The binder covered a patch of strands and loops on a BclA C-terminal domain-containing protein from Eubacteriales, a surface mixing aromatic, polar and charged side chains. Every structure and effect described here was predicted, and none rests on a binding measurement.

Target sequence: MANGTQITLKPGYYLVSYHVSVYLRSAGFMQVTPSYNGAPHLELGIYSRTSEASTVGGSNTIVISVPSDTNFTLTYNSNAMSVEGAATVSVVKLQA

Starting antibody Fv: VH: QVQLLQGGAGLLKPSETLSLTCAVYGGSSYIVYWSWIRQPPGKGLEWIGEIDLYGYTLYNPSLESRISISVDTSKNQVFLRVRFVTAADTAVYFCSGKLSGYSSNSQIEIWGQGTMVTVSS VL: DIVMTQSPLSLPVTPGEPASISCRSSQSLSYGDGNDGPVWYLQKPGQAPHLLIYLGNKRASGVPGRFSGSGSGTDFTLKISRVEVEDVGVYYCMQTLQLPKTFGQGTKLEIK

H: and L: mark the antibody's heavy and light chains, and unprefixed residues belong to the target. Numbering runs sequentially along each chain rather than following an antibody scheme.

Trial 1 combined H:Tyr56→Leu, H:Leu58→Met and L:Tyr31→Lys, which were predicted to be severely detrimental to binding. The tyrosines had rested against Arg49 (H:Tyr56) and against Arg25 and Val83 (L:Tyr31), while H:Leu58 had only grazed the target. The variant could not be placed reliably, so no single mutation could be blamed.

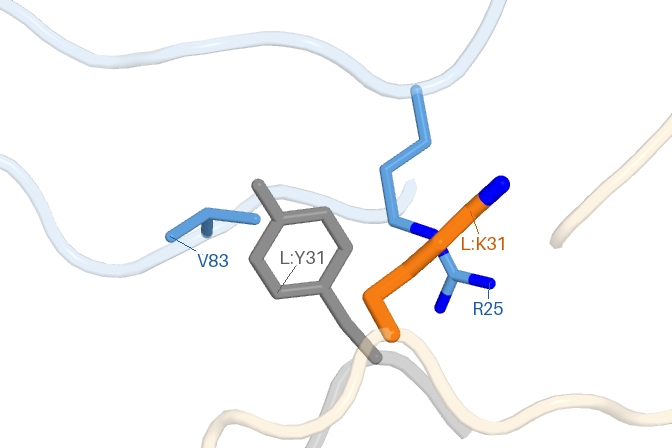
L:Tyr31→Lys near Arg25 and Val83, overlaid on the earlier pose, with the old side chain gray, the new one orange and target residues blue. In every panel, a dashed line is a polar contact in that particular model; some don't hold up in repeat predictions, and the text doesn't count them.

In trial 2, L:Thr96→Ile increased binding, according to the structural model. In CDR-L3, threonine had only brushed Asn79 and Met81, whereas isoleucine settled against Met81. The hydrophobic pairing apparently outweighed a lost backbone hydrogen bond from L:Leu97 to Ser26, and the mutation was kept.

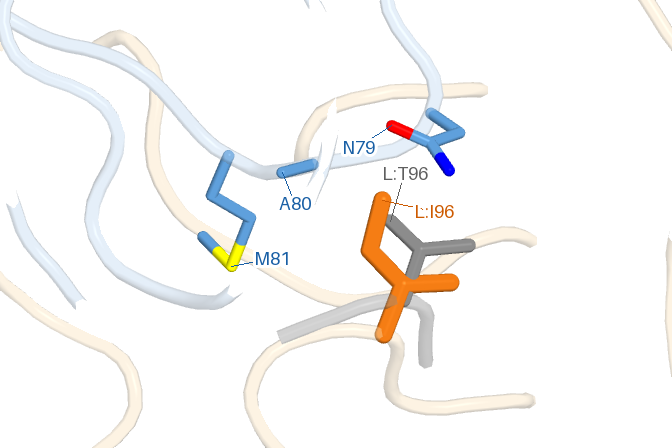
L:Thr96→Ile beside Asn79, Ala80 and Met81.

The L:Gly32→Lys variant of trial 3, modelled with the target, was seemingly a stronger binder. Glycine had made no lasting contact from CDR-L1, but lysine formed a salt bridge with Glu84, and neighbouring L:Tyr31 now reached that glutamate too. Charge complementarity probably explained the gain, and this became the running best.

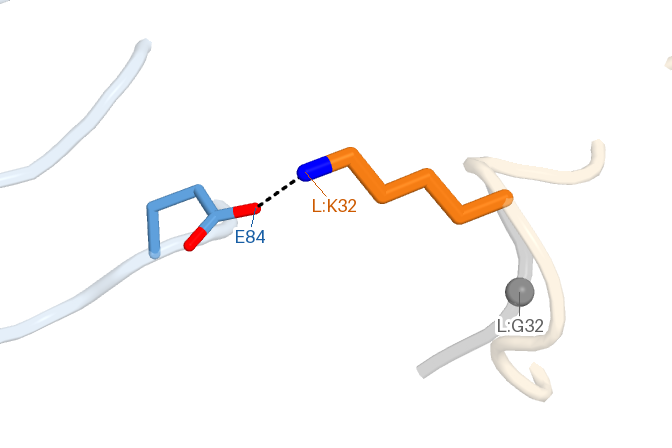
L:Gly32→Lys with Glu84.

Compared with the running best, L:Lys101→Arg in trial 4 showed essentially no change in predicted affinity. Both CDR-L3 side chains donated a hydrogen bond to the Asn79 backbone, suggesting that either donor would serve. Lysine stayed.

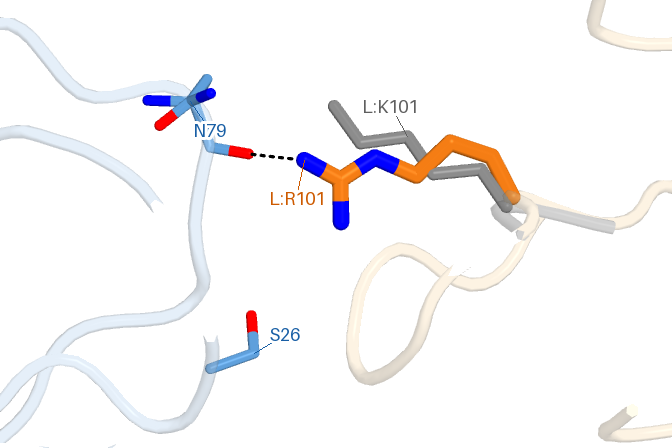
L:Lys101→Arg near Ser26 and Asn79.

Trial 5 evaluated H:Leu58→Lys, which badly hurt predicted binding. Leucine had sat at the fringe of Ala27, Arg49 and Asn79. Lysine hydrogen-bonded to the Ala27 and Asn79 backbones, but the H:Asp52 salt bridge to Arg49 vanished, as did contacts with Tyr47 and Ala39. A positive charge at this spot beside Arg49 may have cost more than the new bonds returned.

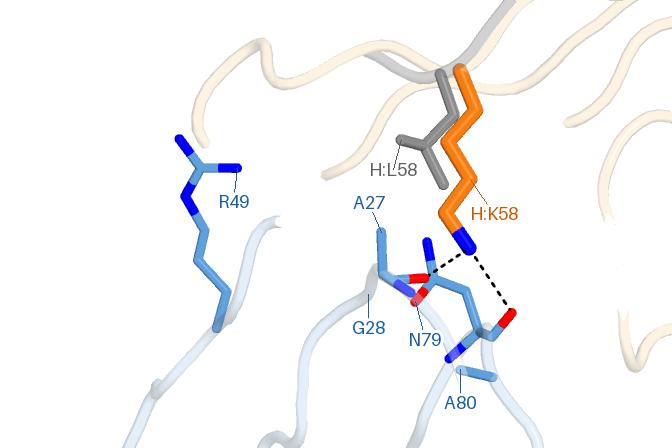
H:Leu58→Lys among Ala27, Arg49 and Asn79.

For predicted binding, trial 6's H:Tyr56→Lys, H:Leu58→Tyr and H:Tyr102→His were together neutral. Lysine stayed against Arg49 but gave up Tyr47, and the new tyrosine reached Gly28. In CDR-H3, histidine added Gly38 to the existing Ala39 and Pro40 contacts but lost backbone hydrogen bonds to Thr73 and Thr75. Gains and losses may have cancelled, and none of these mutations was adopted here.

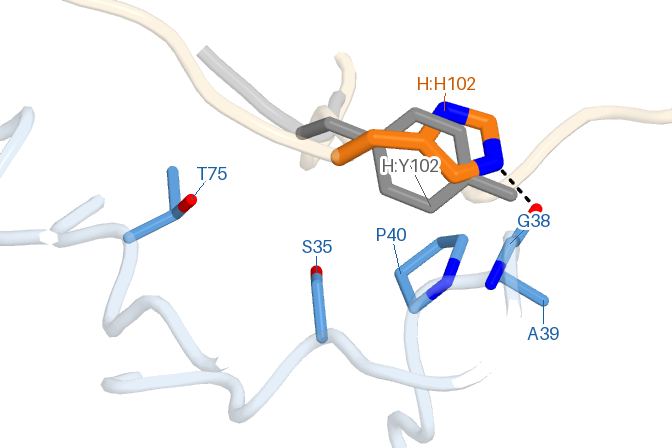
H:Tyr102→His beside Gly38, Ala39 and Pro40.

In trial 7, H:Tyr56→Asp, H:Ser104→Ala and L:Leu29→Asp jointly decreased modelled binding. H:Asp56 hydrogen-bonded to Tyr47 where the ring had rested, and it remained against Arg49, while alanine touched Asn3 as serine had. However, backbone hydrogen bonds to Arg25 were lost at both L:Asp29 and L:Ser30. A disturbed CDR-L1 was a plausible cause, though not an isolated one.

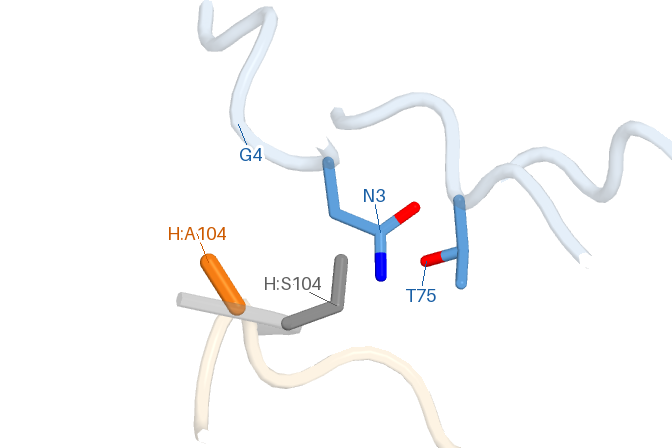
H:Ser104→Ala near Asn3 and Gly4.

Trial 8's L:Asp36→Lys variant appeared a weaker binder in the model. This CDR-L1 position still touched Met81, but its salt bridge with Arg25 was gone. Reversing the charge presumably removed an attraction and may have added repulsion.

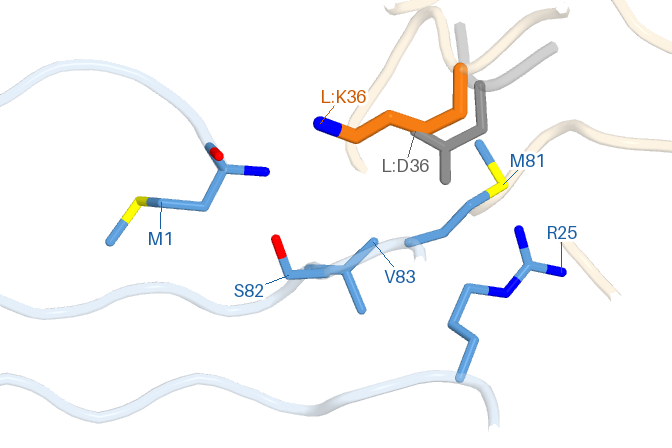
L:Asp36→Lys with Arg25 and Met81.

The binder carrying H:Tyr54→His in trial 9 showed about the same predicted affinity as the running best and did not replace it. Histidine lay against Tyr47 as tyrosine had, and contacts elsewhere were gained and lost. A smaller polar ring seemed adequate at this CDR-H2 position.

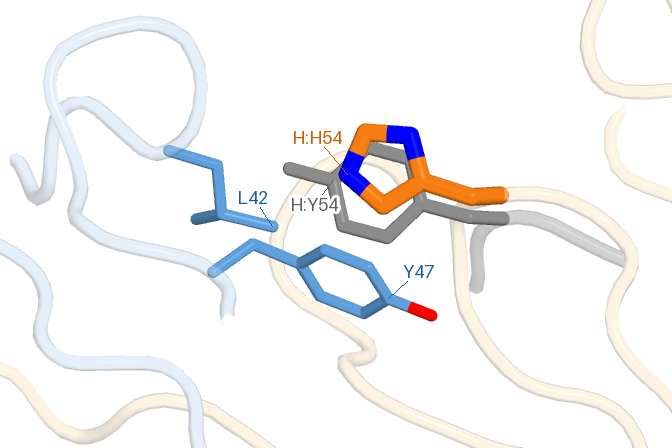
H:Tyr54→His near Leu42 and Tyr47.

Trial 10 tested L:Tyr31→Val, which sharply hurt computed binding. Tyrosine had spanned Tyr23, Arg25, Val83 and Glu84, hydrogen-bonding to the last, while valine reached only Arg25 and Val83. Arg25 also lost its bonds to L:Leu29, L:Ser30 and L:Asp36, suggesting that the large ring had held the surrounding loop in place.

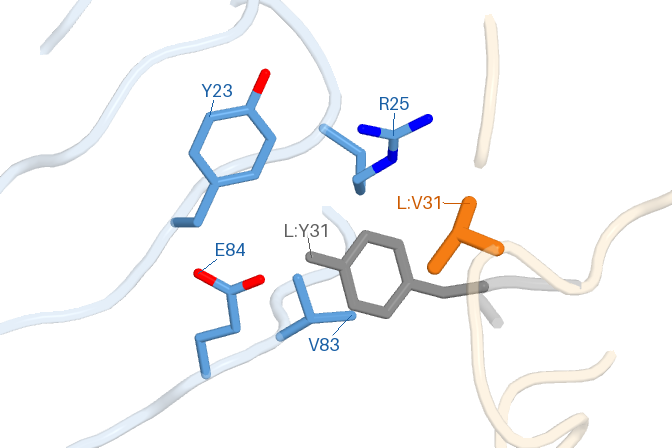
L:Tyr31→Val with Tyr23, Arg25, Val83 and Glu84.

In trial 11, H:Tyr54→Phe was detrimental to predicted binding. The ring still met Tyr47, but H:Tyr56 left that residue, and CDR-H3 lost contacts with Thr75 and Ala39. Since histidine had been tolerated, a polar group may matter here, although no direct hydrogen bond accounted for it.

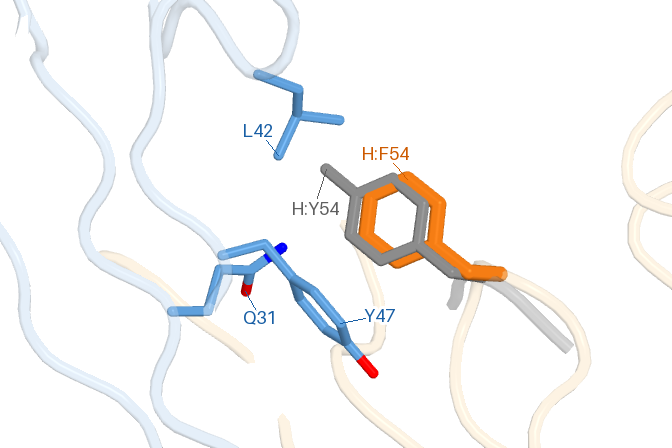
H:Tyr54→Phe near Gln31, Leu42 and Tyr47.

Trial 12 brought H:Tyr33→Leu, H:Glu50→Asn and H:Gly101→Gln, which greatly decreased binding in the model. Leucine retained the Phe29 and Asn79 contacts and glutamine the backbone bond to Thr75, but the shorter asparagine lost glutamate's hydrogen bond to Asn79. Neighbouring residues also slipped from Phe29, Asn77 and Ala39. The damage could not be apportioned among the mutations.

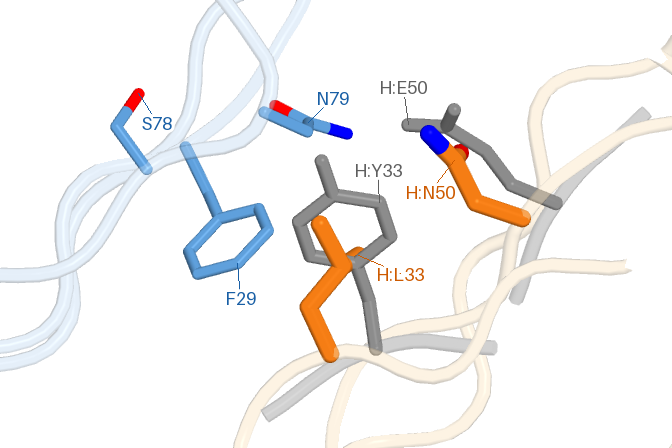
H:Tyr33→Leu and H:Glu50→Asn beside Phe29 and Asn79.

Modelled in the complex, trial 13's L:Leu29→Arg variant looked a weaker binder. The backbone hydrogen bond to Arg25 gave way to a close approach of like charges, while L:Ser30 lost its own bond to Arg25 and L:Tyr31 let go of Glu84. Repulsion may have contributed, but aspartate had accompanied the same backbone losses, so leucine may chiefly have preserved the loop's shape.

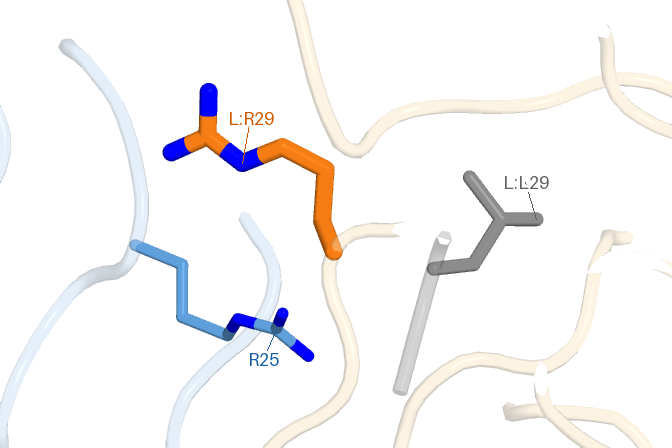
L:Leu29→Arg next to Arg25.

With H:Tyr54→Lys, H:Leu58→Tyr and L:Leu99→Phe, trial 14 showed a gain in predicted affinity over the running best. Lysine maintained the Tyr47 contact. Where the leucines had only skimmed the surface, tyrosine now lay against Gly28 and Asn79, and phenylalanine against Ala27. H:Leu53 also gained Phe29, Gln31 and Tyr47. Fuller packing plausibly outweighed losses that included the H:Asp52 salt bridge to Arg49. All three were carried forward, with none individually credited.

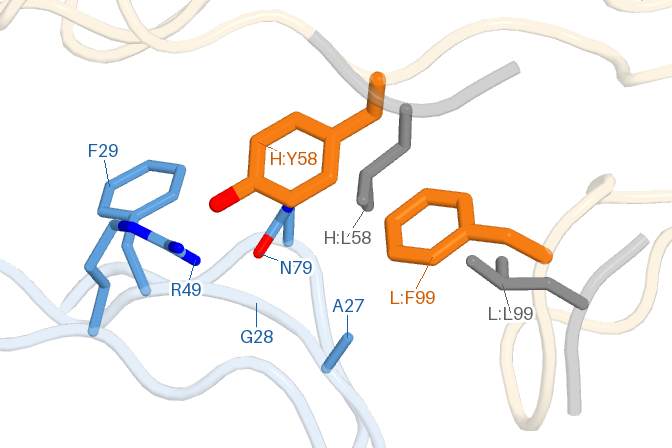
H:Leu58→Tyr and L:Leu99→Phe around Ala27, Gly28 and Asn79.

Trial 15 evaluated H:Gln107→Arg, which neither helped nor hurt predicted binding appreciably. Glutamine had hardly reached Tyr76 and Asn77 from CDR-H3, and arginine made no persistent contact, so there was probably little to lose. Glutamine stayed.

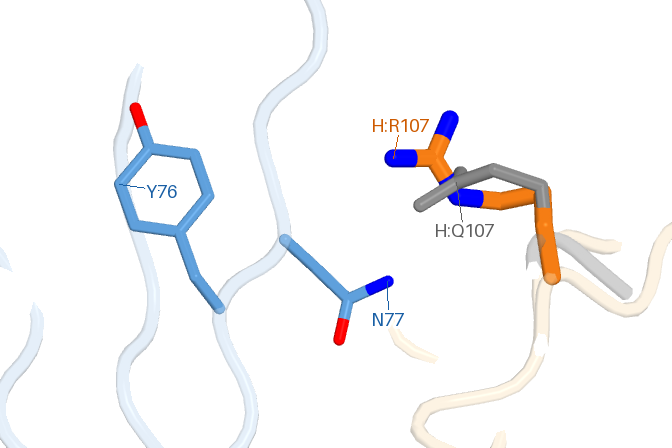
H:Gln107→Arg near Tyr76 and Asn77.

In trial 16, H:Leu53→Asn was neutral for predicted binding. This CDR-H2 position traded packing against Phe29, Gln31, Leu42 and Tyr47 for a hydrogen bond to Gln31. Elsewhere, H:Tyr30 bonded to Thr33 while L:Lys101 released Asn79. The exchanges apparently balanced, and leucine was retained.

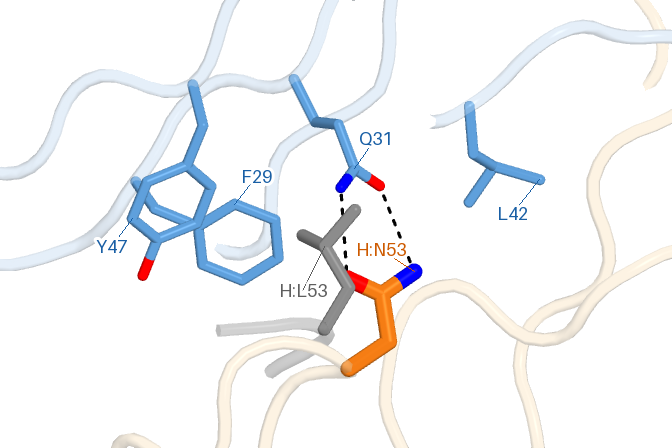
H:Leu53→Asn among Phe29, Gln31, Leu42 and Tyr47.

The best design overall came from trial 14 and carried H:Tyr54→Lys, H:Leu58→Tyr, L:Gly32→Lys, L:Thr96→Ile and L:Leu99→Phe. It was predicted to bind far better than the starting antibody, with a confidently modelled interface.

Its sequence: VH: QVQLLQGGAGLLKPSETLSLTCAVYGGSSYIVYWSWIRQPPGKGLEWIGEIDLKGYTYYNPSLESRISISVDTSKNQVFLRVRFVTAADTAVYFCSGKLSGYSSNSQIEIWGQGTMVTVSS VL: DIVMTQSPLSLPVTPGEPASISCRSSQSLSYKDGNDGPVWYLQKPGQAPHLLIYLGNKRASGVPGRFSGSGSGTDFTLKISRVEVEDVGVYYCMQILQFPKTFGQGTKLEIK

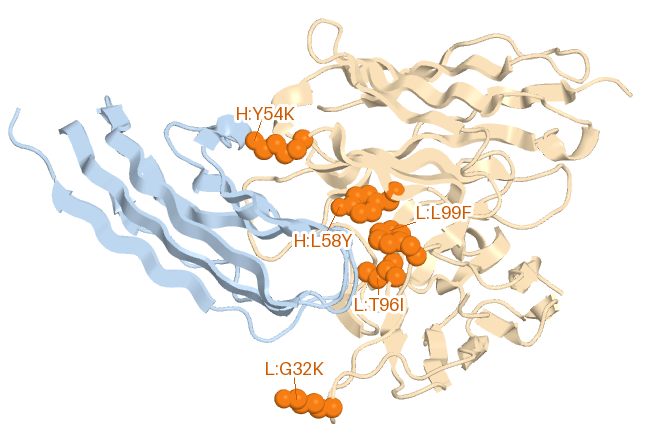
The whole final complex, with the target pale blue, the binder pale orange and side chains that differ from the start as orange spheres.

The predictions favored a light chain fitted closely around Arg25, Met81 and Glu84. That meant the large ring of L:Tyr31, an acid at L:Asp36 for Arg25, a base at L:Lys32 for Glu84, and a hydrophobic L:Ile96 against Met81. They disfavored shrinking L:Tyr31, reversing the charge of L:Asp36 or replacing L:Leu29 with a charged residue.

Across the rest of the surface, the best model covered Phe29 and Tyr47 with CDR-H1 and CDR-H2, and hydrogen-bonded to Asn79 through H:Glu50 and L:Lys101. Aromatic rings at H:Tyr58 and L:Phe99 over Ala27 and Gly28 were favored, though only as part of a combination. Heavy-chain position 54 seemed to prefer a side chain with a polar group to phenylalanine, and lysine at heavy-chain position 58 was a choice to avoid despite its added hydrogen bonds.